# Designing a minibinder for a bacterial TolB family protein

The target is a bacterial TolB family protein.

Target sequence: THGGTNLHWAANNKIIFLSYEDGWPHLYAVDASGGKPVLLTPGNYMAEHIQLSTDKNWLCFSANTGNDKLDIERRHIVRVAVDKPGIDIITPGNGIEFTPVITGDGTAIAYFSATTARPPVLAVTQLNSGSRKID

Starting binder: SEEEARILIEFLRSKLQEMKRIVEEFEEHARGMPGAKIIAKVMSEEIYRFRRRLRYAVRRYDIEELRELKREAEELYREYKEFIREFIERVS

In silico complex, binder last:
């Protein structure tokens, strides 16, 4: 698959790349013709399992974006626009979410959802409504 | 098995060297293009981190990690070749 790892062609002639430059595996955008890269994902978390959306305007990934000590070890589903720094946490809360896949029409993200008391199940989150369905 | 581990390690070392060669050839071919320099740096850093994961897996005799690294290396190699081809087509 194209762009399933560290390097992606995005909309508006942008290249998105993963770099450890600021001490974390974070996403940057740079114009394909050159120039200064822009950090898209500032913060104390790792970005993993990166996928570019079908329309190439945003990426989703798995990150340990927790807001307390226990949650810093967990993974959550997150996205970022290619042209605007700052993340949108798709699956906030105390669960563990991993292995995201953007649906073919780009309207939803499928992923595995687990808790400390429940084994993983397949879940889907609709991006424009914010609702979550767990199968 | 010890034989499977040896085969996996030899494959991974060879594949990583091949990937390094492809990135070096790309960087020379596209010399002077700012976008090419960033691409080559990103690819080289990923190869370096992949080599670190390999060293760790070897030291721990982690067969499952070696199998995963093989799958990841094959995929990464294909993606790098495709990205380079597309970059040259778009920018040259």
């Amino acid at each position: 698959t194209h762009g399933g790892t560290n390097l992606h062609w995005a909309a508006n002639n942008k290249i998105i790349f993963l770099s450890y430059e600021d001490g974390w595996p974070h996403l940057y955008a740079v114009d394909a013709s050159g120039g200064k890269p822009v950090l898209l994902t500032p913060g104390n978390y790792m970005a993993e399992h990166i996928q570019l959306s079908t329309d190439k305007n945003w990426l989703c990934f798995s990150a340990n974006t927790g807001n307390d000590k226990l949650d810093i070890e967990r993974r959550h589903i997150v996205r970022v626009a290619v042209d605007k720094p700052g993340i949108d946490i798709i699956t906030p809360g105390n669960g563990i979410e991993f292995t995201p896949v953007i649906t073919g029409d780009g309207t939803a993200i499928a992923y595995f959802s687990a808790t400390t008391a429940r084994p993983p199940v397949l879940a889907v989150t609709q991006l424009n409504s914010g609702s979550r369905k767990i199968d | 098995s010890e034989e499977e581990a040896r085969i996996l390690i030899e494959f991974l070392r060879s594949k990583l060297q091949e990937m390094k060669r492809i990135v070096e050839e790309f960087e020379e071919h596209a010399r002077g293009m700012p976008g090419a320099k960033i691409i080559a740096k990103v690819m080289s850093e990923e190869i370096y981190r992949f080599r670190r994961r390999l060293r760790y897996a070897v030291r721990r005799y982690d067969i499952e990690e070696l199998r995963e690294l093989k799958r990841e290396a094959e995929e990464l190699y294909r993606e790098y070749k495709e990205f380079i081809r597309e970059f040259i087509e778009r920018v040259s």

Every structure and effect on binding described here is a computed prediction, and none has been measured.

## The aromatic face of helix 3

Do Pro34 to Gly, Glu45 to Pro and Phe83 to Leu help or harm the binder? They are predicted to harm it badly, leaving no reliable placement on the target. The binder's Pro34 and Glu45 only graze the target, but Phe83, in helix 3, nestles against the target's Leu7, His8, Trp9 and Ile15. Leucine may fill that space poorly, and proline could disrupt helix 2. The starting design remains the template, the best design so far, on which each candidate is built.

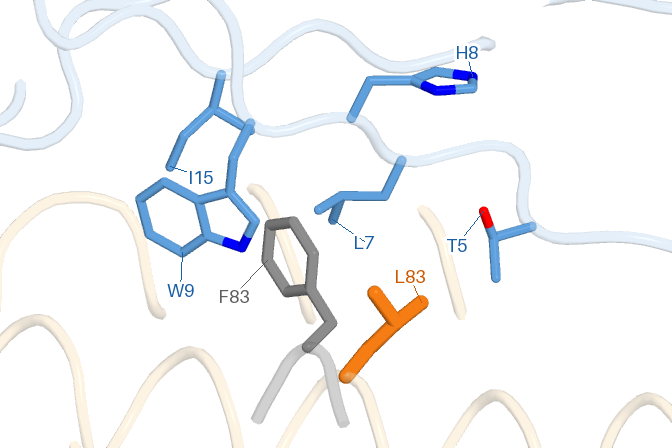
Phe83 to Leu near the target's Leu7, His8, Trp9 and Ile15, with the old side chain in gray, the new one in orange and target residues in blue. Each close-up shows one of several predicted models, with close polar atoms joined by dashes; the discussion ignores those that don't recur across predictions.

What do Met43 to Glu, Arg49 to Gln, Phe83 to Arg and Arg90 to Gln do to the interaction? They loosen it severely in the model, which again finds no convincing complex. In the template, Met43 rests on the target's Leu7, Arg49 on its Tyr20 and Arg90 on its Trp9. Putting charges at 43 and 83, against largely nonpolar surface, is a plausible cause, though the mutations cannot be separated.

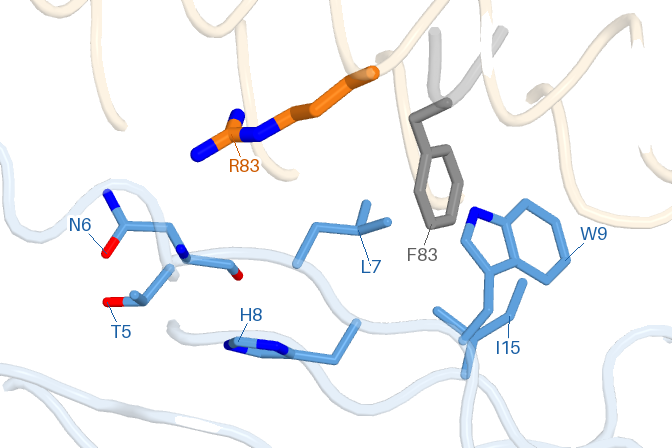
Phe83 to Arg beside the target's Leu7, His8, Trp9 and Ile15.

## The loop before helix 2

Before ordering Gly35 to Val and Glu46 to Ser, should we expect binding to suffer? No, the pair is predicted to help. Glycine leaves this binder loop hardly touching the target, whereas valine reaches the target's Val30 and Ala32. In helix 2, Ser46 keeps a hydrogen bond to the target's Asn6 while giving up glutamate's packing there. The new nonpolar contact seems the likelier benefit, and both mutations enter the template.

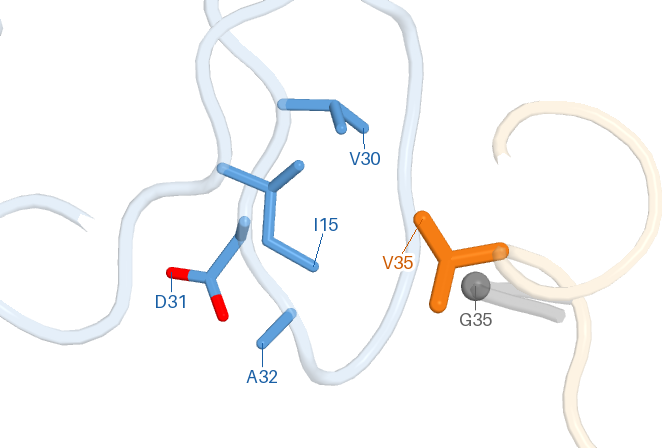
Gly35 to Val beside the target's Ile15, Val30, Asp31 and Ala32.

Do Pro34 to Gln, Val35 to Tyr, Glu79 to Tyr and Phe83 to Tyr make a weaker binder? Yes, far weaker by prediction, with no dependable docking arrangement. Tyrosine may be too bulky for Val35's spot beside the target's Val30 and Ala32, and at 83 it brings a hydroxyl into a greasy site. Glu79, next to the target's Thr5, is replaced too, so the cause stays uncertain.

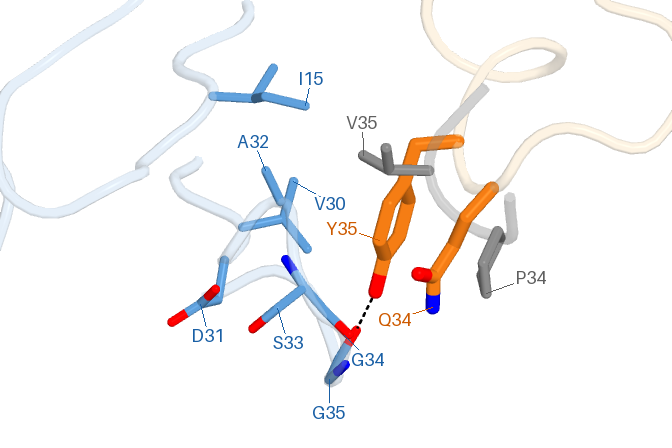
Val35 to Tyr and Pro34 to Gln near the target's Val30, Asp31, Ala32 and Ser33.

Is it true that Ile7 to Ala, Val35 to Gln, Met43 to Ala and Glu72 to Asp leave binding unaffected? Yes, essentially, according to the model. Gln35 keeps valine's contacts and adds hydrogen bonds to the target's backbone at Asp31, Gly34 and Gly35, while Ala43 loses the target's Leu7. The binder's position 7 lies away from the interface, and 72 stays at its fringe. Gains and losses may cancel, and the template is unchanged.

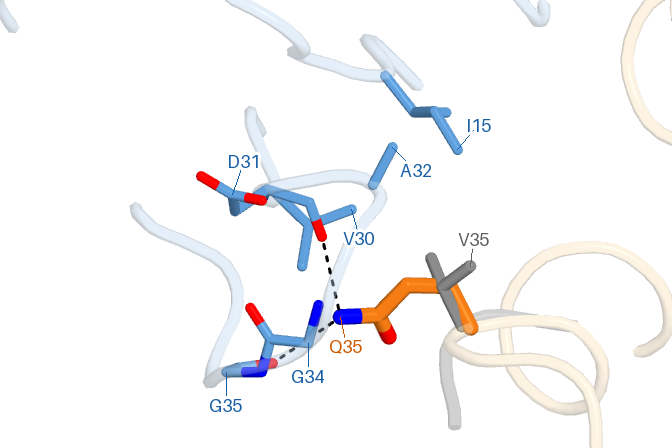
Val35 to Gln beside the target's Val30, Asp31, Ala32, Gly34 and Gly35.

## Along helices 2 and 3

Do Ile39 to Val, Ser46 to Glu, Tyr80 to Leu and Val91 to Met help or harm? They help, the model predicts, and all are carried forward. Met91, near the end of helix 3, reaches the target's Trp9 and Ala32, where valine made no lasting contact. Position 39 shifts from the target's Ile15 to its Leu7. Positions 46 and 80 both lose hydrogen bonds to the target's Asn6, though Glu46 still leans on it. Added nonpolar coverage may outweigh those losses.

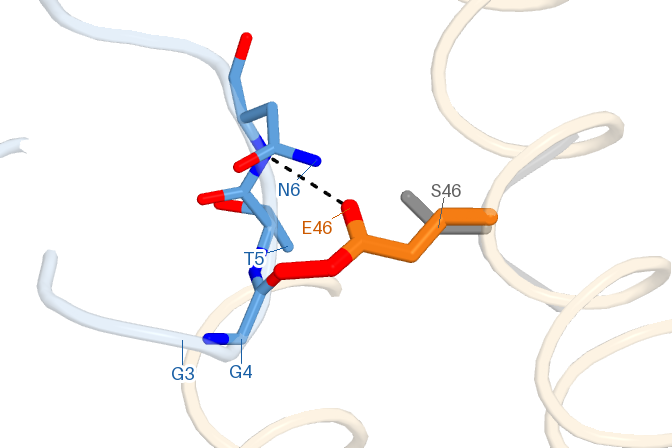
Ser46 to Glu beside the target's Gly3, Gly4, Thr5 and Asn6.

What happens to the interaction with Phe87 to Leu and Arg90 to Met? Its predicted strength falls sharply. Phe87 spans the target's Trp9 and Ile15, but leucine reaches only Trp9. Met90 keeps Trp9, adds Ala32 and removes a positive charge near the target's Lys56, which sounds favorable. Yet Val35 slips off the target's Val30, and Met91 off its Ala32. The larger ring at 87 may help seat this whole region.

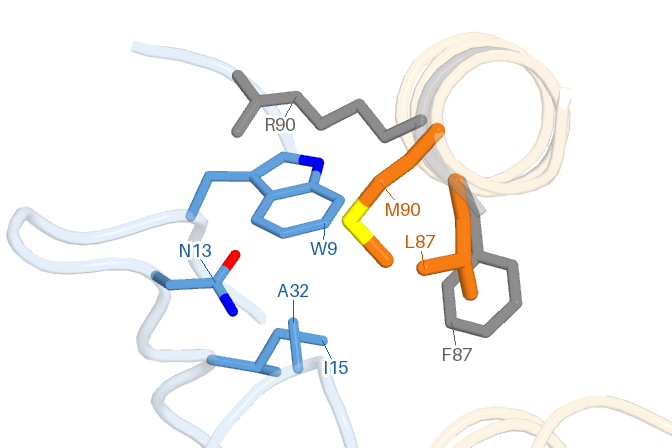
Phe87 to Leu and Arg90 to Met near the target's Trp9, Asn13, Ile15 and Ala32.

Would Arg49 to Tyr, Glu79 to Phe and Leu80 to Arg hurt binding if we ordered them? Yes, binding is expected to suffer. Neither new ring finds a stable partner: position 49 loses the target's Tyr20, and 79 loses its Thr5. Arg80 does reach the target's Leu7, but a charged group beside leucine is probably poor compensation.

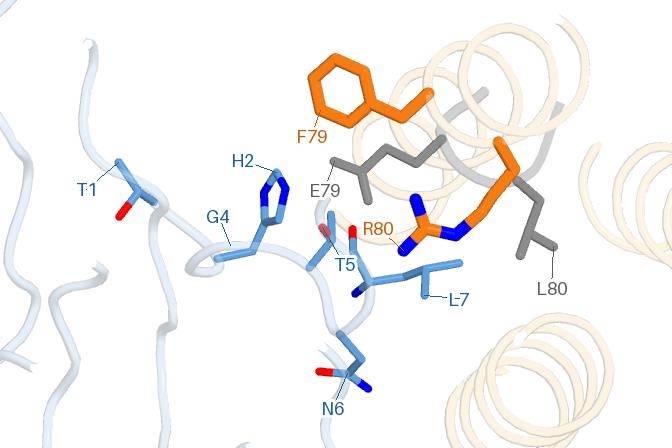
Glu79 to Phe and Leu80 to Arg near the target's Gly4, Thr5, Asn6 and Leu7.

## Around the target's N-terminal loop

Do Arg71 to Glu, Glu72 to Asp and Glu75 to Val weaken the binder? No, they strengthen it in the prediction, and this candidate becomes the template. Val75 trades glutamate's hydrogen bond to the target's His2 for close contact with its Gly3 and Gly4. Asp72 also settles against Gly3, while position 71 stays clear of the target. Glycines leave their backbone exposed, so short side chains may let helix 3 approach closely. Glu46 also gains a hydrogen bond to the target's Thr5.

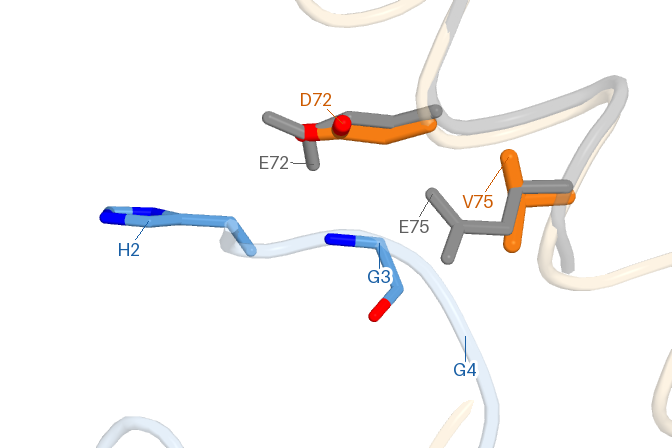
Glu75 to Val and Glu72 to Asp beside the target's His2, Gly3 and Gly4.

Would Asp72 to Glu and Val75 to Arg leave binding untouched? No, computed binding drops. Both longer side chains merely brush the target's loop, and Glu46 loses its hydrogen bonds to the target's Thr5 and the backbone of Asn6. This supports the idea that compact residues suit the glycine stretch, and suggests that the fit of helix 3 affects helix 2.

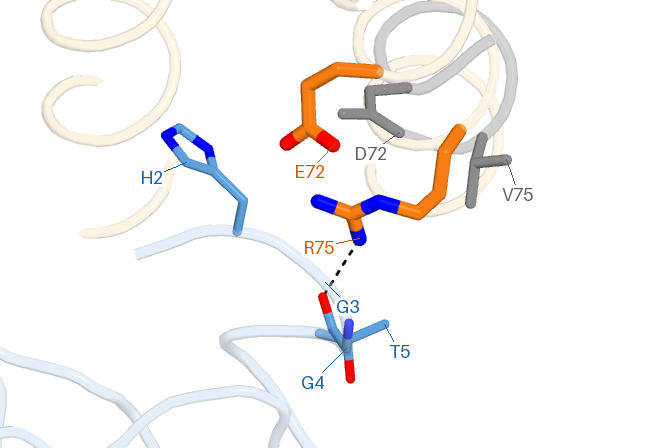
Val75 to Arg and Asp72 to Glu beside the target's His2, Gly3, Gly4 and Thr5.

Are Val35 to Phe and Glu79 to Ile helpful or harmful? Harmful, the model says. Phe35 keeps the target's Ala32 but swaps Val30 for Trp9 and Ile15. Ile79 lies against the target's Thr5 and Leu7, yet cannot make glutamate's hydrogen bond to the Thr5 backbone. Although some contacts appear elsewhere, Val42, Glu46 and Asp72 all give up others, perhaps because the binder shifts to accommodate the new side chains.

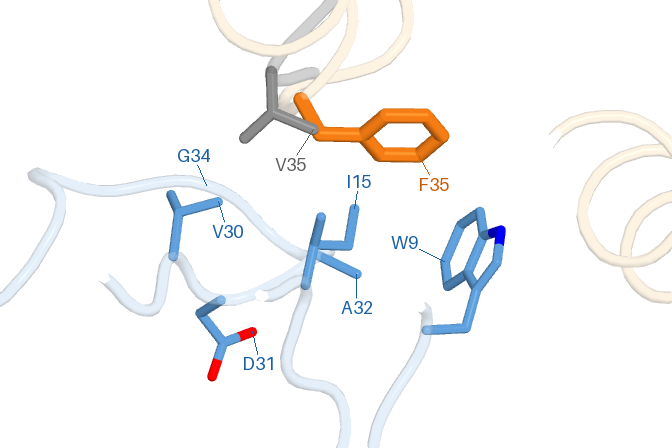
Val35 to Phe near the target's Trp9, Ile15, Val30 and Ala32.

How do Arg49 to His and Leu76 to Glu affect the interaction? They are predicted to loosen it. His49 still meets the target's Tyr20, but Glu76 only skims the target's Gly4, where leucine covered both Gly4 and Thr5. Glu46 also leaves Thr5, hydrogen bonding to Asn6 in a different way. Losing leucine's nonpolar cover is the more likely explanation.

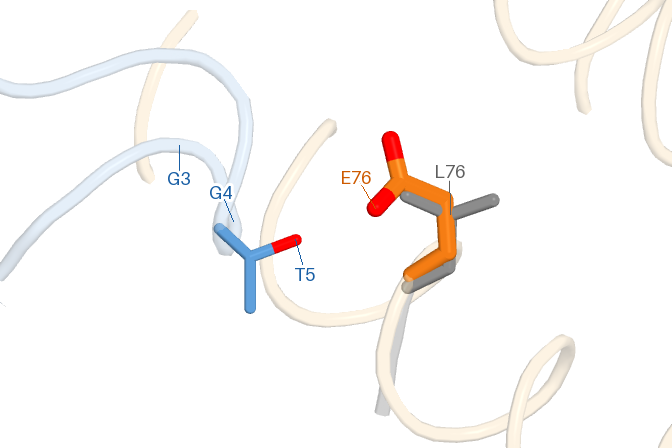
Leu76 to Glu beside the target's Gly3, Gly4 and Thr5.

## The target's Leu7 and its neighbors

If Glu18 to Ala, Val42 to Ala and Arg49 to Gln go on the order sheet, does binding pay a price? No, they are essentially neutral in the model. The binder's position 18, in helix 1, is away from the target. Ala42 still touches the target's Leu7 and Phe17, and Gln49 its Tyr20. Val39 moves onto the target's Leu7 and Ile15, possibly offsetting the smaller side chain at 42. The template stays.

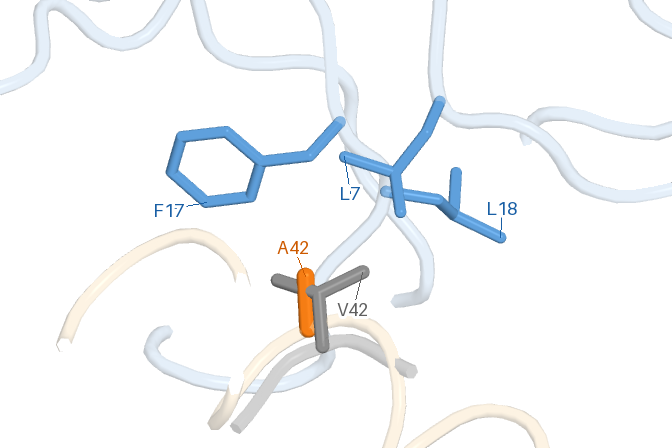
Val42 to Ala beside the target's Leu7, Phe17 and Leu18.

Is the binder weaker with Glu79 to Ser, Leu80 to Arg, Glu86 to Asp and Arg90 to Glu? Yes, much weaker, by prediction. Ser79 loses the hydrogen bond to the target's Thr5 backbone, Asp86 draws back from its Trp9, and Arg80 again sits against its Leu7. Glu46 loses Thr5 as well. Glu90 keeps Trp9 and removes the like-charge pairing with the target's Lys56, but any benefit appears to be swamped.

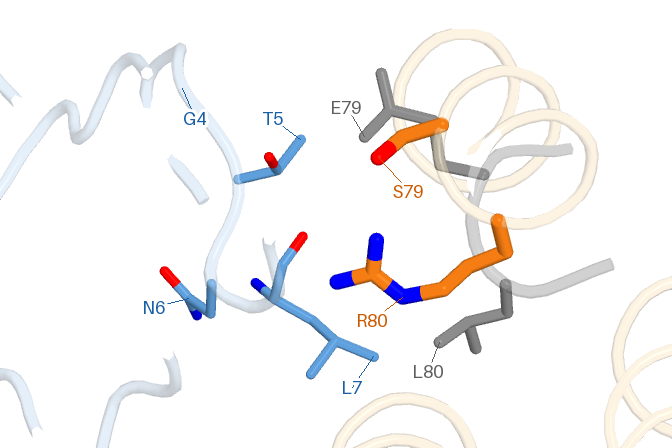
Glu79 to Ser and Leu80 to Arg near the target's Gly4, Thr5, Asn6 and Leu7.

Is binding indifferent to Glu46 to Gln, Asp72 to Asn, Glu79 to Arg and Glu86 to Lys? No, it is expected to drop. Gln46 hydrogen bonds to the target's Asn6 but lets go of Thr5. Arg79 lies along the target's Gly4 and Thr5 without the backbone hydrogen bond, Asn72 leaves Gly3, and Lys86 scarcely meets Trp9. Carboxylates accept hydrogen bonds well, which may suit this exposed loop, although every mutation here removes one and none can be singled out.

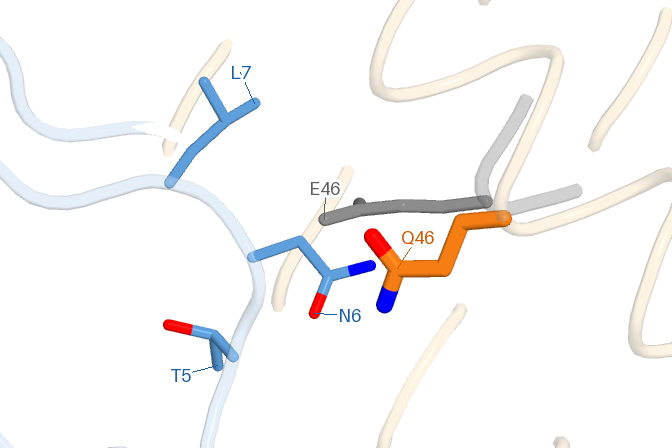
Glu46 to Gln beside the target's Thr5, Asn6 and Leu7.

Do Glu46 to Thr, Phe83 to Thr and Met91 to Ile help or harm? They do heavy harm to predicted binding. Thr83 retains the target's Leu7 but loses His8, Trp9 and Ile15. Thr46 makes neither of glutamate's hydrogen bonds, and Ile91 no longer reaches the target's Ala32. Since position 46 tolerated serine in an earlier template, the missing ring at 83 is the stronger suspect.

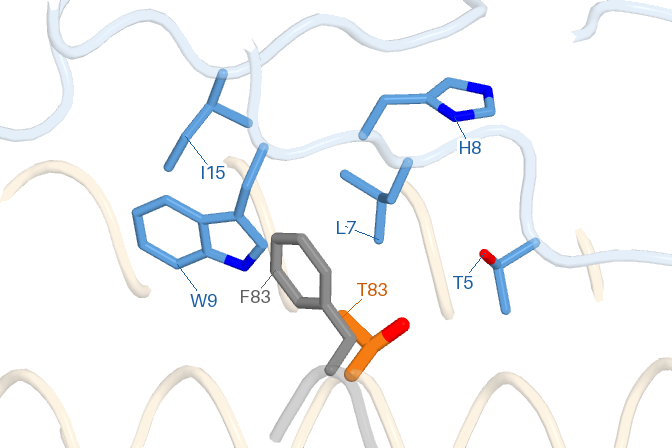
Phe83 to Thr beside the target's Leu7, His8, Trp9 and Ile15.

What do Val39 to Ile, Glu68 to Val, Glu79 to Asn and Phe87 to Trp do to the interaction? The model has them loosening it. Ile39 makes firmer contact with the target's Leu7, and position 68 remains out of reach. Asn79 touches the target's Thr5 without the backbone hydrogen bond, while Glu46 and Asp72 lose Thr5 and Gly3 respectively. Trp87, like leucine before it, keeps the target's Trp9 but loses Ile15, suggesting that shape matters more than bulk there.

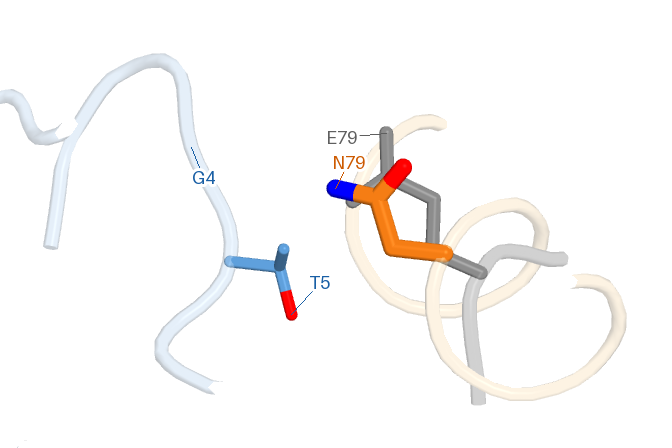
Glu79 to Asn beside the target's Gly4 and Thr5.

Would ordering Val42 to Ala, Met43 to Ala and Arg49 to Gln cost any binding? No, predicted binding is about the same. Ala42 and Gln49 keep their partners, while Ala43 nearly loses the target's Leu7. Val39 closes in on the target's Leu7 and Ile15, and Glu45 meets its Tyr20, so neighbors on helix 2 seem able to compensate. The template is kept.

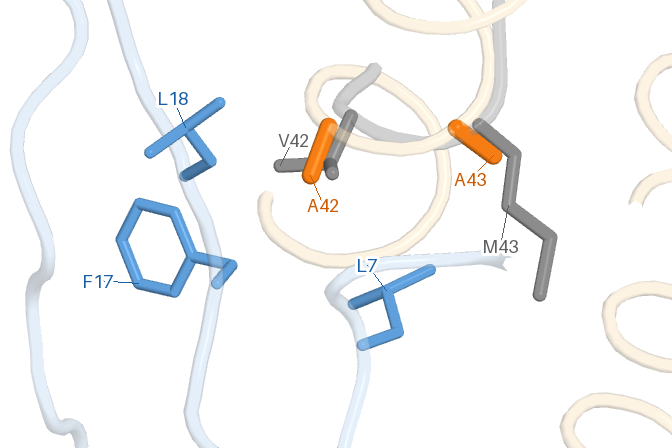
Val42 to Ala and Met43 to Ala beside the target's Leu7, Phe17 and Leu18.

## What this target wants

The best design is the candidate that introduced Arg71 to Glu, Glu72 to Asp and Glu75 to Val. It also carries Gly35 to Val, Ile39 to Val, Tyr80 to Leu and Val91 to Met, with position 46 back at glutamate. Its interface is confidently modelled, and its predicted binding is far better than the starting design's.

Final binder: SEEEARILIEFLRSKLQEMKRIVEEFEEHARGMPVAKIVAKVMSEEIYRFRRRLRYAVRRYDIEELRELKEDAEVLYRELKEFIREFIERMS

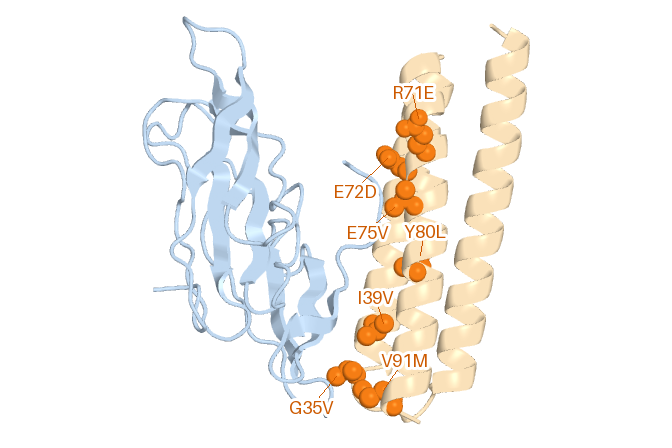
The whole final complex, with the target in pale blue, the binder in pale orange and side chains that differ from the start as orange spheres.

Because mutations come in groups, the lessons for single positions are inferences. The predictions favor phenylalanines at binder positions 83 and 87, against the target's Trp9 and Ile15, with Glu86 and Arg90 flanking Trp9. Every candidate replacing any of these fares worse. Nearby, they favor valine at 35 against the target's Val30 and Ala32, though glutamine is tolerated, and methionine at 91 reaching Ala32.

Along the target's N-terminal loop, the predictions favor compact Asp72 and Val75 against the glycines, nonpolar Leu76 over Gly4 and Thr5, and glutamates at 46 and 79 hydrogen bonding to Thr5 and Asn6. On helix 2, Ile38 and Val42 cover the target's Phe17, and there is some latitude: alanine at 42 or 43 and glutamine at 49 cause little predicted change.

The predictions argue against aromatic rings at 35, long charged side chains at 72 and 75, glutamate at 76, arginine at 80, and giving up Glu79 or either phenylalanine.